# Replacements in a nanobody against endoribonuclease YbeY

Target, endoribonuclease YbeY from Polynucleobacter: MPSQKYLVNTQFASTAIQNKWEPLLANAQLKKWIKAACKLPFEFTLRLVNAKEGLALNQAYRDGDHATNILTFSLNDEDSDLTKDTILADFVFCMPVIEKEAKAQGKEVLHHFIHLLVHGVLHAQGFDHEDPIEAEAMEALEIAILHRLKLENPYI

Starting binder, a nanobody (VHH): QVQLQESGGGLVQPGGSLRLSCAASGFTISKYNMYWVRQAPEKGLEWVSTIWMLGGLTQYKDSVKGRFTVSRDNAKNTLYLQMNSLKPEDAAQYYCARAGLIGPRGRLRLYRGQGTQVTVSS

Modelled complex:
Amino acid sequence: MPSQKYLVNTQFASTAIQNKWEPLLANAQLKKWIKAACKLPFEFTLRLVNAKEGLALNQAYRDGDHATNILTFSLNDEDSDLTKDTILADFVFCMPVIEKEAKAQGKEVLHHFIHLLVHGVLHAQGFDHEDPIEAEAMEALEIAILHRLKLENPYI
Amino acid sequence: QVQLQESGGGLVQPGGSLRLSCAASGFTISKYNMYWVRQAPEKGLEWVSTIWMLGGLTQYKDSVKGRFTVSRDNAKNTLYLQMNSLKPEDAAQYYCARAGLIGPRGRLRLYRGQGTQVTVSS
Repeated sequence: MPSQKYLVNTQFASTAIQNKWEPLLANAQLKKWIKAACKLPFEFTLRLVNAKEGLALNQAYRDGDHATNILTFSLNDEDSDLTKDTILADFVFCMPVIEKEAKAQGKEVLHHFIHLLVHGVLHAQGFDHEDPIEAEAMEALEIAILHRLKLENPYI
Repeated sequence: QVQLQESGGGLVQPGGSLRLSCAASGFTISKYNMYWVRQAPEKGLEWVSTIWMLGGLTQYKDSVKGRFTVSRDNAKNTLYLQMNSLKPEDAAQYYCARAGLIGPRGRLRLYRGQGTQVTVSS
């Protein structure tokens, strides 16, 4: 049997972001969160960026005029057999947006980040939320995953 | 319309070198994260290398680090993969790609060329 691969890399766009976030994002912890949402082998990069880079990416890809919280870049074709392929994706997190949203919602910033990571990981596997029925199913799955993670994490 | 055309593949002996090219049209490669992926016969798709749009930061799969170099020429709208010290396990169809984007405002599709074959044998 081929060995399973669970690879995650992190990148920080600035020293300020790195100093603030790297202590909270140990590789083993990231893998634990991601494995709660993805049972398939994966190779992911998580890039934490500032508003300037987040805006530039959103402008290039979506013709957006503001940064968004997460962008999910998928390398798996929709026609791919995801049960046989490694899930390949990059996630770009715009930290100022995430922090603002967490504050506005009265959430811990890390909890909001984990939610967005789970959301992106489900997207990378082909889950969709453009249809209202699919959106309800995906949201229910996200809630179930986050519930299990809170029971397993003594600090959140 | 978005098109990617890979070239530069071929037959090479172990230890040899090849330079792959990916000519892009219909979009400006410097505004997108660009990728090399590969697929060997009867194997799944495998990520090889990334070049990020801002800053030109590069990433490589561990098995190719130090042997492969991704780069781009923005004036020619072309992505490159320099492959040195090639091994039999590097034999595959190589594709350049502009990743799909998945988000609340709908789809952006993955674009991938037809690929170029790299064969490594003595």

The site spanned strands, helices and loops of the target. The binder's CDR3 formed backbone hydrogen bonds with target strand residues Thr72 and Ser74, while CDR1 lay against target helix residues Ala60 and Tyr61. CDR2 reached from that helix to the strand surface around target Arg47 and Asp90, and the framework added salt bridges to target Glu43 and Asp77.

All structures and binding outcomes were computed from modeled complexes, not measured. Residues are numbered sequentially along each chain rather than by an antibody scheme.

## 1. Alanine 99 to glycine

When alanine 99 in the binder's CDR3 was changed to glycine, predicted binding went down sharply from that of the starting design. Ala99 had rested against target Phe73 and Leu75, and the variant could not be placed reliably on the target. Glycine removed the methyl group from this hydrophobic contact and may also have loosened the loop. Alanine was kept.

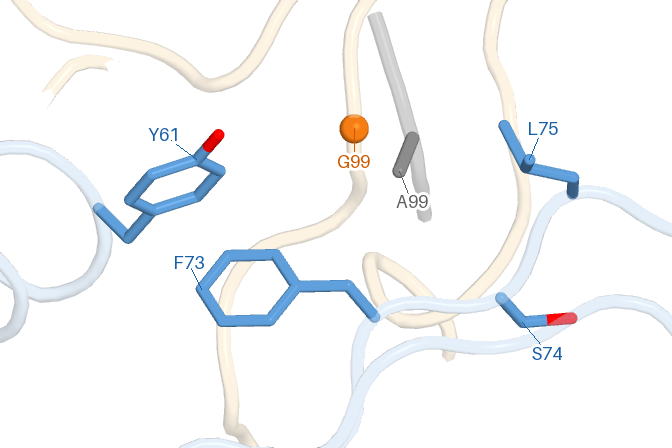
Alanine 99 to glycine, overlaid on the earlier pose, with the old side chain in gray, the new residue in orange and target Tyr61, Phe73, Ser74 and Leu75 in blue. Each close-up shows one of several predicted models, with close polar atoms joined by dashes; a bond that most other predictions lack is treated as absent in the text.

## 2. Asparagine 33 to glycine

With asparagine 33 to glycine in place in CDR1, the binder was predicted to fall far short of the starting design. Asn33 had hydrogen-bonded to target Tyr61, whereas the variant had no well-defined binding position. That bond used the binder's backbone, which glycine retains, so the contacts did not explain the loss. Added flexibility was one possible cause. The replacement was dropped.

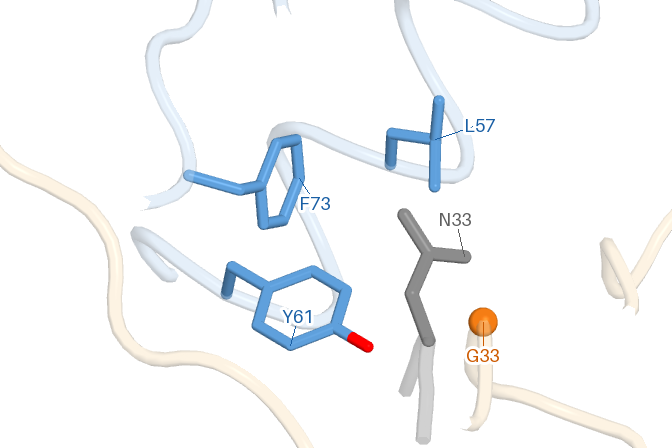
Asparagine 33 to glycine, beside target Leu57, Tyr61 and Phe73.

## 3. Tyrosine 35 to phenylalanine and isoleucine 102 to serine

Changing tyrosine 35 to phenylalanine in CDR1 and isoleucine 102 to serine in CDR3 made the binder far less potent in predicted binding. Tyr35 had contacted target Leu75 and hydrogen-bonded to target Asp90. Binder Ile102 had lain against target Ser74 and His123, its backbone paired with that of target Thr72. No dependable complex emerged, and the effect of losing the hydroxyl could not be separated from that of losing hydrophobic bulk. Neither replacement was kept.

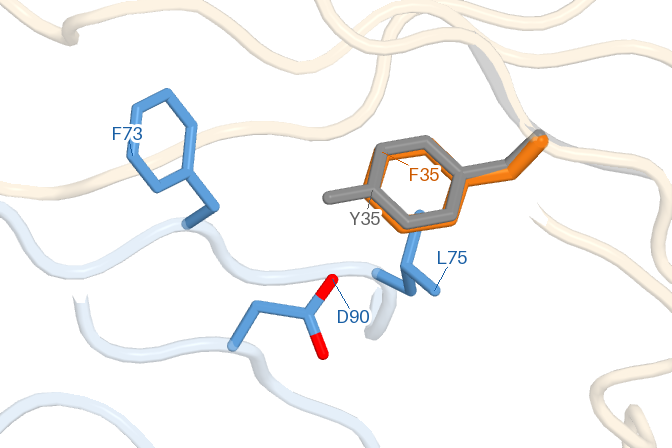
Tyrosine 35 to phenylalanine, overlaid on the earlier pose, with target Phe73, Leu75 and Asp90.

## 4. Asparagine 33 to threonine and tryptophan 52 to methionine

Under asparagine 33 to threonine in CDR1 and tryptophan 52 to methionine in CDR2, predicted binding was severely impaired. Trp52 had covered target Gln11, Arg47, Asp90 and Val92, a broad patch that a slender methionine would probably cover less well. The branched threonine might also have disturbed the backbone bond to target Tyr61. The variant's placement was uncertain and neither change was isolated. The starting design remained the best design so far.

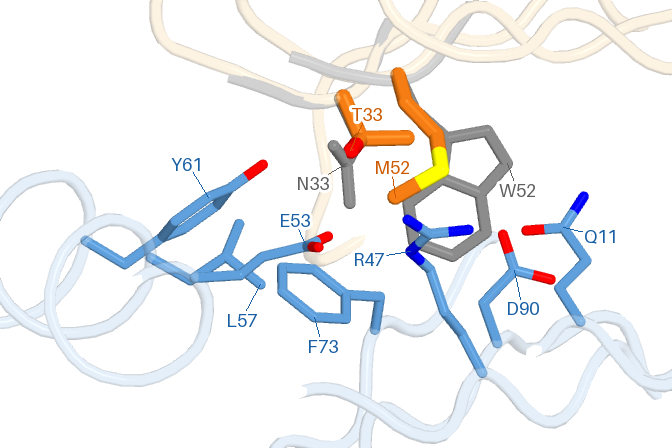
Tryptophan 52 to methionine and asparagine 33 to threonine, overlaid on the earlier pose, near target Gln11, Arg47, Tyr61 and Asp90.

## 5. Glutamine 59 to tyrosine and leucine 110 to lysine

In the variant carrying glutamine 59 to tyrosine in CDR2 and leucine 110 to lysine in CDR3, the modeled interaction suffered greatly. Gln59 had hydrogen-bonded to target Thr45, and binder Leu110 had leaned on target Leu75 and Asp77. Lysine could in principle have paired with that aspartate, but no convincing bound arrangement was found. Either a bulky ring at a polar contact or a charge beside the target's leucine could have been responsible. Both were discarded.

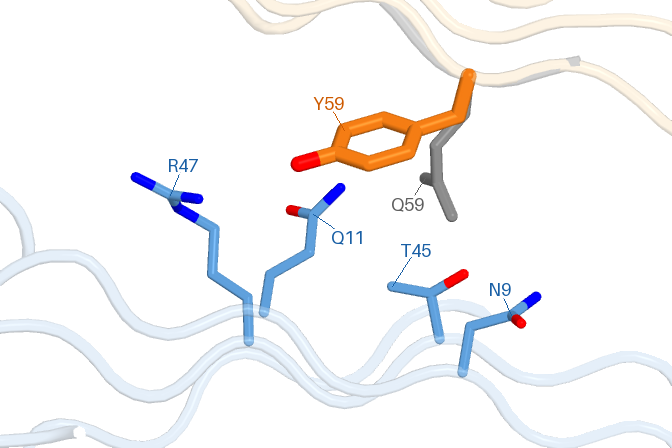
Glutamine 59 to tyrosine, overlaid on the earlier pose, with target Asn9, Gln11, Thr45 and Arg47.

## 6. Leucine 54 to phenylalanine

Under leucine 54 to phenylalanine in CDR2, predicted binding was far better. Leu54 had touched target Glu53 and Ala56, and Phe54 kept both contacts while reaching target Lys52. The larger ring plausibly covered more of the helix, where even charged side chains offer nonpolar stems. Elsewhere, binder Lys61 no longer sat close to the like charge of target Lys5. This variant became the best design so far.

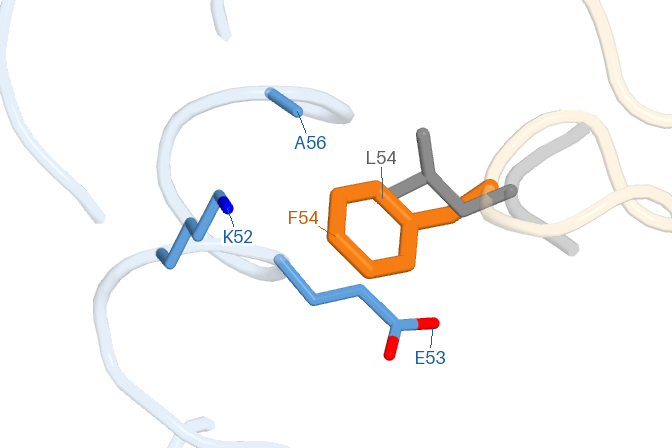
Leucine 54 to phenylalanine, beside target Lys52, Glu53 and Ala56.

## 7. Tyrosine 32 to phenylalanine and tyrosine 35 to histidine

When tyrosine 32 was changed to phenylalanine and tyrosine 35 to histidine, both in CDR1, predicted binding went up. Phe32 gave up a hydrogen bond to the backbone of target Ala60 and instead packed against that residue, while staying on target Tyr61. Binder His35 still met target Leu75 but lost both packing and hydrogen bonding with target Asp90. Binder Ala99 regained contact with target Leu75, and binder Leu110 lost contact with target Asp77.

The two hydroxyl bonds therefore seemed dispensable in this combination, although neither replacement could be credited alone. Both were carried forward.

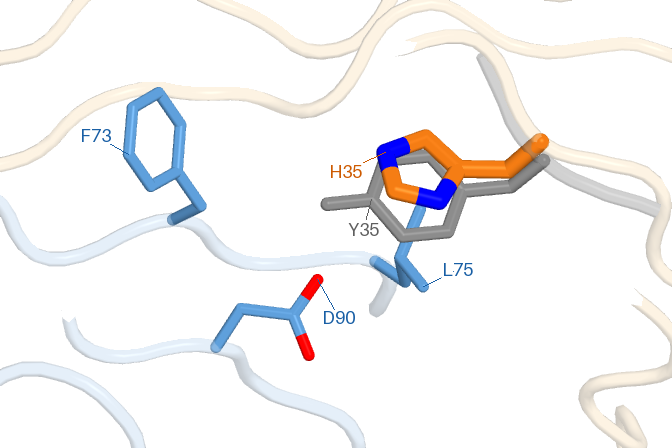
Tyrosine 35 to histidine, beside target Phe73, Leu75 and Asp90.

## 8. Glycine 55 to aspartate

With glycine 55 to aspartate in place in CDR2, the binder was predicted to outbind the best design so far. Gly55 had made no consistent contact, whereas Asp55 formed a salt bridge with target Arg47. This pairing of opposite charges was the likeliest source of the gain. In CDR3, Arg107 also acquired a salt bridge to target Glu78, and binder Leu110 returned to target Asp77. The aspartate was retained.

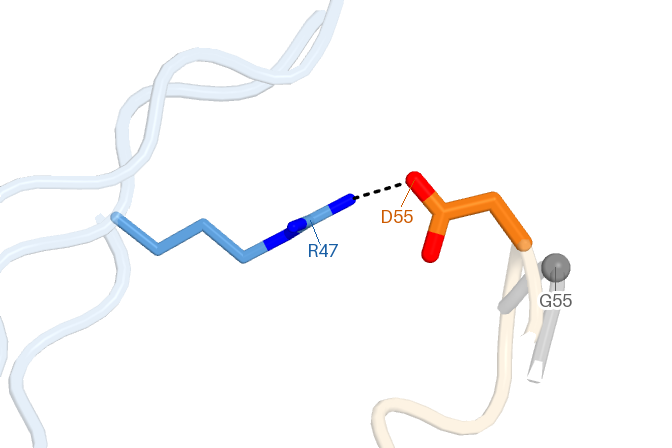
Glycine 55 to aspartate, beside target Arg47.

## 9. Tryptophan 52 to leucine and leucine 101 to glycine

Changing tryptophan 52 to leucine in CDR2 and leucine 101 to glycine in CDR3 left the binder far weaker in predicted binding. Trp52 had lain across target Thr45, Arg47, Asp90 and Val92, and binder Leu101 had nestled among target Tyr61, Arg62, Leu71 and Phe73. The variant yielded no trustworthy complex. Shrinking these side chains probably removed important packing, though their separate shares were unknown. Both replacements were rejected.

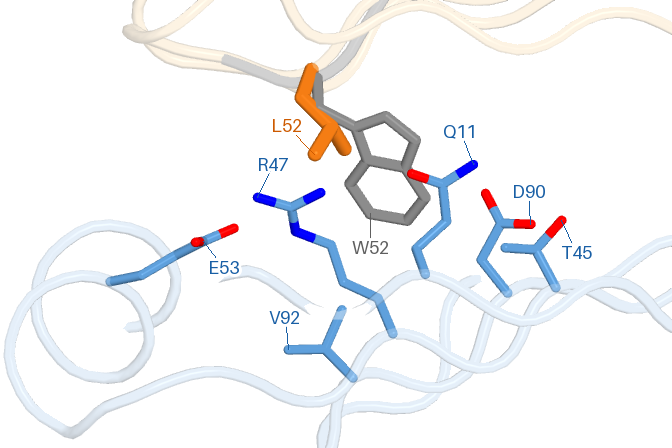
Tryptophan 52 to leucine, overlaid on the earlier pose, near target Thr45, Arg47, Asp90 and Val92.

## 10. Arginine 109 to lysine

Under arginine 109 to lysine in CDR3, predicted binding was essentially preserved. Neither residue held a lasting contact with the target, and the exchange kept a long, positively charged side chain, which probably accounted for the tolerance. Arginine stayed in the design.

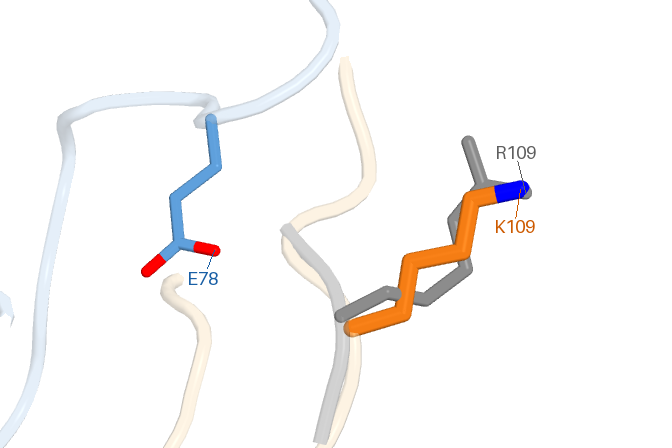
Arginine 109 to lysine, shown with target Glu78.

## 11. Lysine 31 to tryptophan and phenylalanine 54 to glycine

In the variant carrying lysine 31 to tryptophan in CDR1 and phenylalanine 54 to glycine in CDR2, the modeled interaction suffered. Binder position 31 only grazed target Ala60 with either side chain. Glycine lost the ring's contacts with target Lys52, Glu53 and Ala56, and the bridge from binder Arg107 to target Glu78 also disappeared. Together with trial 6, this pointed toward position 54, without excluding an effect of the tryptophan. Neither change was kept.

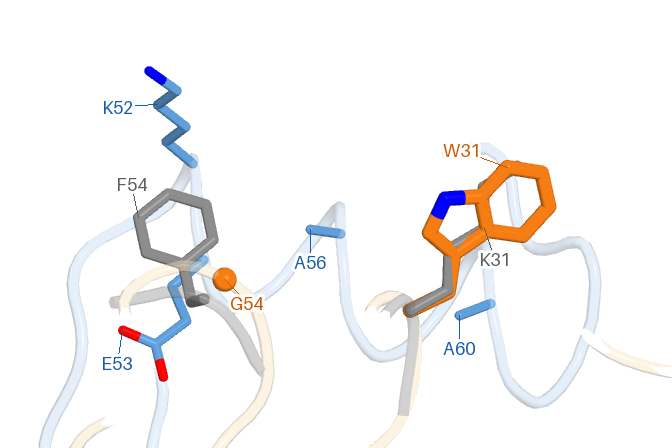
Phenylalanine 54 to glycine and lysine 31 to tryptophan, with target Lys52, Glu53, Ala56 and Ala60.

## 12. Alanine 99 to glutamine

Under alanine 99 to glutamine in CDR3, predicted binding was far worse. Gln99 nevertheless kept the contacts with target Phe73 and Leu75, reached target Ser74 and hydrogen-bonded to target Asp90. Binder Val37 also came to touch target Leu75. These added contacts did not explain the result, though burying a larger, polar group may have been costly. Since glycine had also fared badly, the position appeared to suit a small nonpolar side chain, and alanine remained.

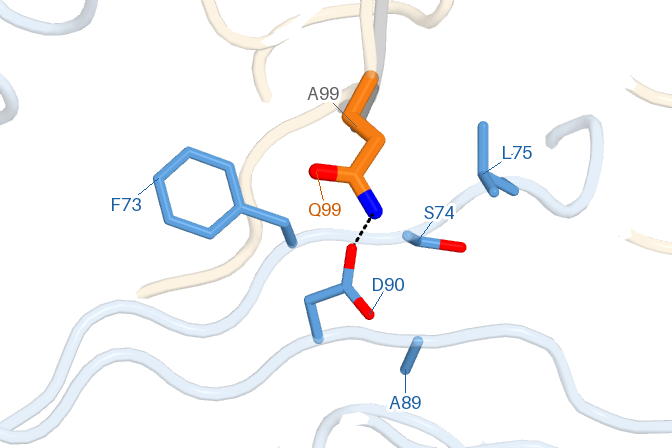
Alanine 99 to glutamine, with target Phe73, Ser74, Leu75, Ala89 and Asp90.

## 13. Aspartate 55 to glycine and glycine 106 to arginine

When aspartate 55 was changed to glycine in CDR2 and glycine 106 to arginine in CDR3, predicted binding went down. The first change removed the salt bridge to target Arg47. At the second site, the backbone hydrogen bond to target Arg62 vanished, and the arginine found no stable partner. Binder Arg107 also lost its bridge to target Glu78. Undoing trial 8 could have sufficed for the decline, so the arginine's own effect was unresolved. The pair was dropped.

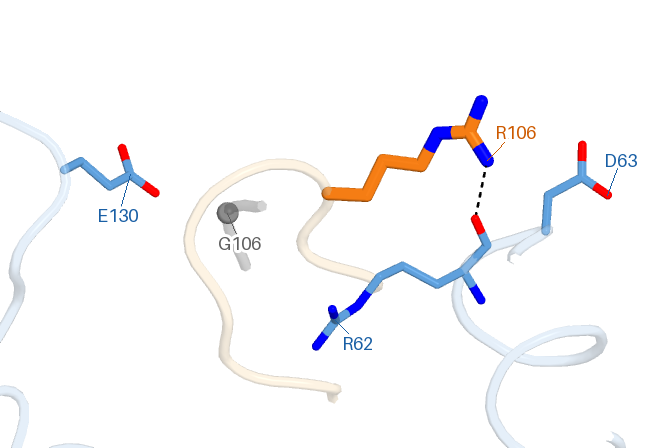
Glycine 106 to arginine, with target Arg62, Asp63 and Glu130.

## 14. Leucine 57 to isoleucine

With leucine 57 to isoleucine in place in CDR2, the binder was predicted to roughly match the best design so far. The leucine had only brushed target Gln11 and Arg47, and isoleucine brushed just the former, suggesting a peripheral role. Binder Asp55 came near the like charge of target Glu53, and binder Gln59 lost its hydrogen bond to target Thr45, with no evident net cost. Leucine was kept.

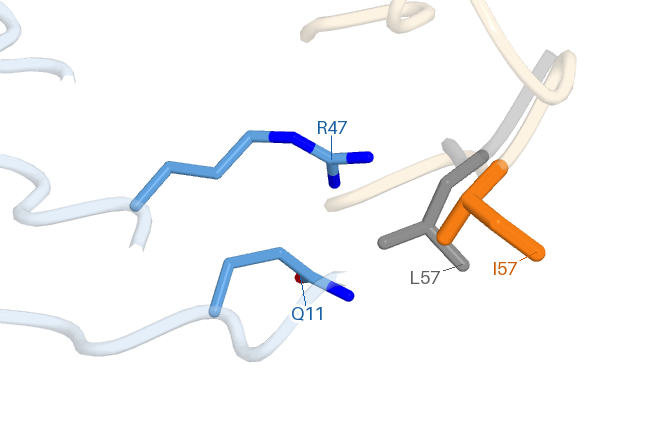
Leucine 57 to isoleucine, beside target Gln11 and Arg47.

## 15. Asparagine 33 to methionine

Changing asparagine 33 to methionine in CDR1 made the binder less potent in predicted binding. Met33 preserved the backbone bond to target Tyr61 and added packing against target Leu57, Tyr61 and Phe73, while binder Arg107 lost its bridge to target Glu78. The local contacts did not account for the decline. Every variant at this position had fared worse, so asparagine may have helped to shape the loop, and it was retained.

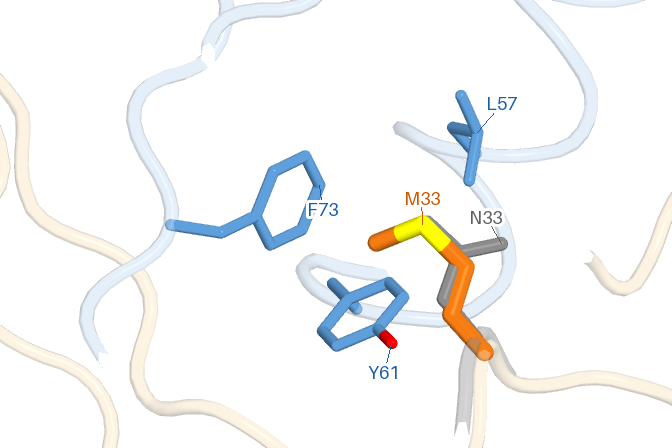
Asparagine 33 to methionine, beside target Leu57, Tyr61 and Phe73.

## The final design

The best design overall combined tyrosine 32 to phenylalanine, tyrosine 35 to histidine, leucine 54 to phenylalanine and glycine 55 to aspartate. It was predicted to bind far better than the start, and its interface was modeled with confidence.

Final sequence: QVQLQESGGGLVQPGGSLRLSCAASGFTISKFNMHWVRQAPEKGLEWVSTIWMFDGLTQYKDSVKGRFTVSRDNAKNTLYLQMNSLKPEDAAQYYCARAGLIGPRGRLRLYRGQGTQVTVSS

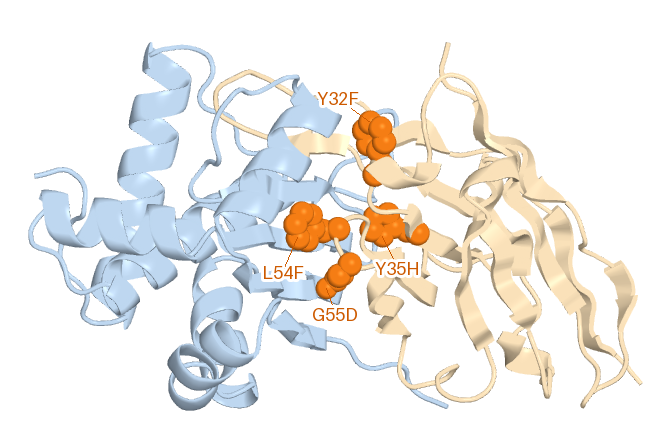
The whole final complex, with the target in pale blue, the binder in pale orange and the side chains that differ from the start as orange spheres.

## What the target wants from a binder

In CDR2, the predictions favored a large aromatic side chain at position 54, against the target helix at Lys52, Glu53 and Ala56, and an acidic one at 55, opposite target Arg47. In CDR1 they favored asparagine at 33, with phenylalanine at 32 and histidine at 35 as a pair. In CDR3 they favored alanine at 99, against target Phe73 and Leu75, with the loop's backbone bonded to target Thr72, Ser74 and Arg62. The binder's hydrophobic Trp52, Leu101, Ile102 and Leu110 also appeared to carry the interface, although each was changed only alongside another residue.

Conservative replacements at binder positions 57 and 109 made little predicted difference. The predictions disfavored trimming well-packed side chains, departing from alanine's size at 99, and replacing asparagine at 33, even when the new residue touched more of the target.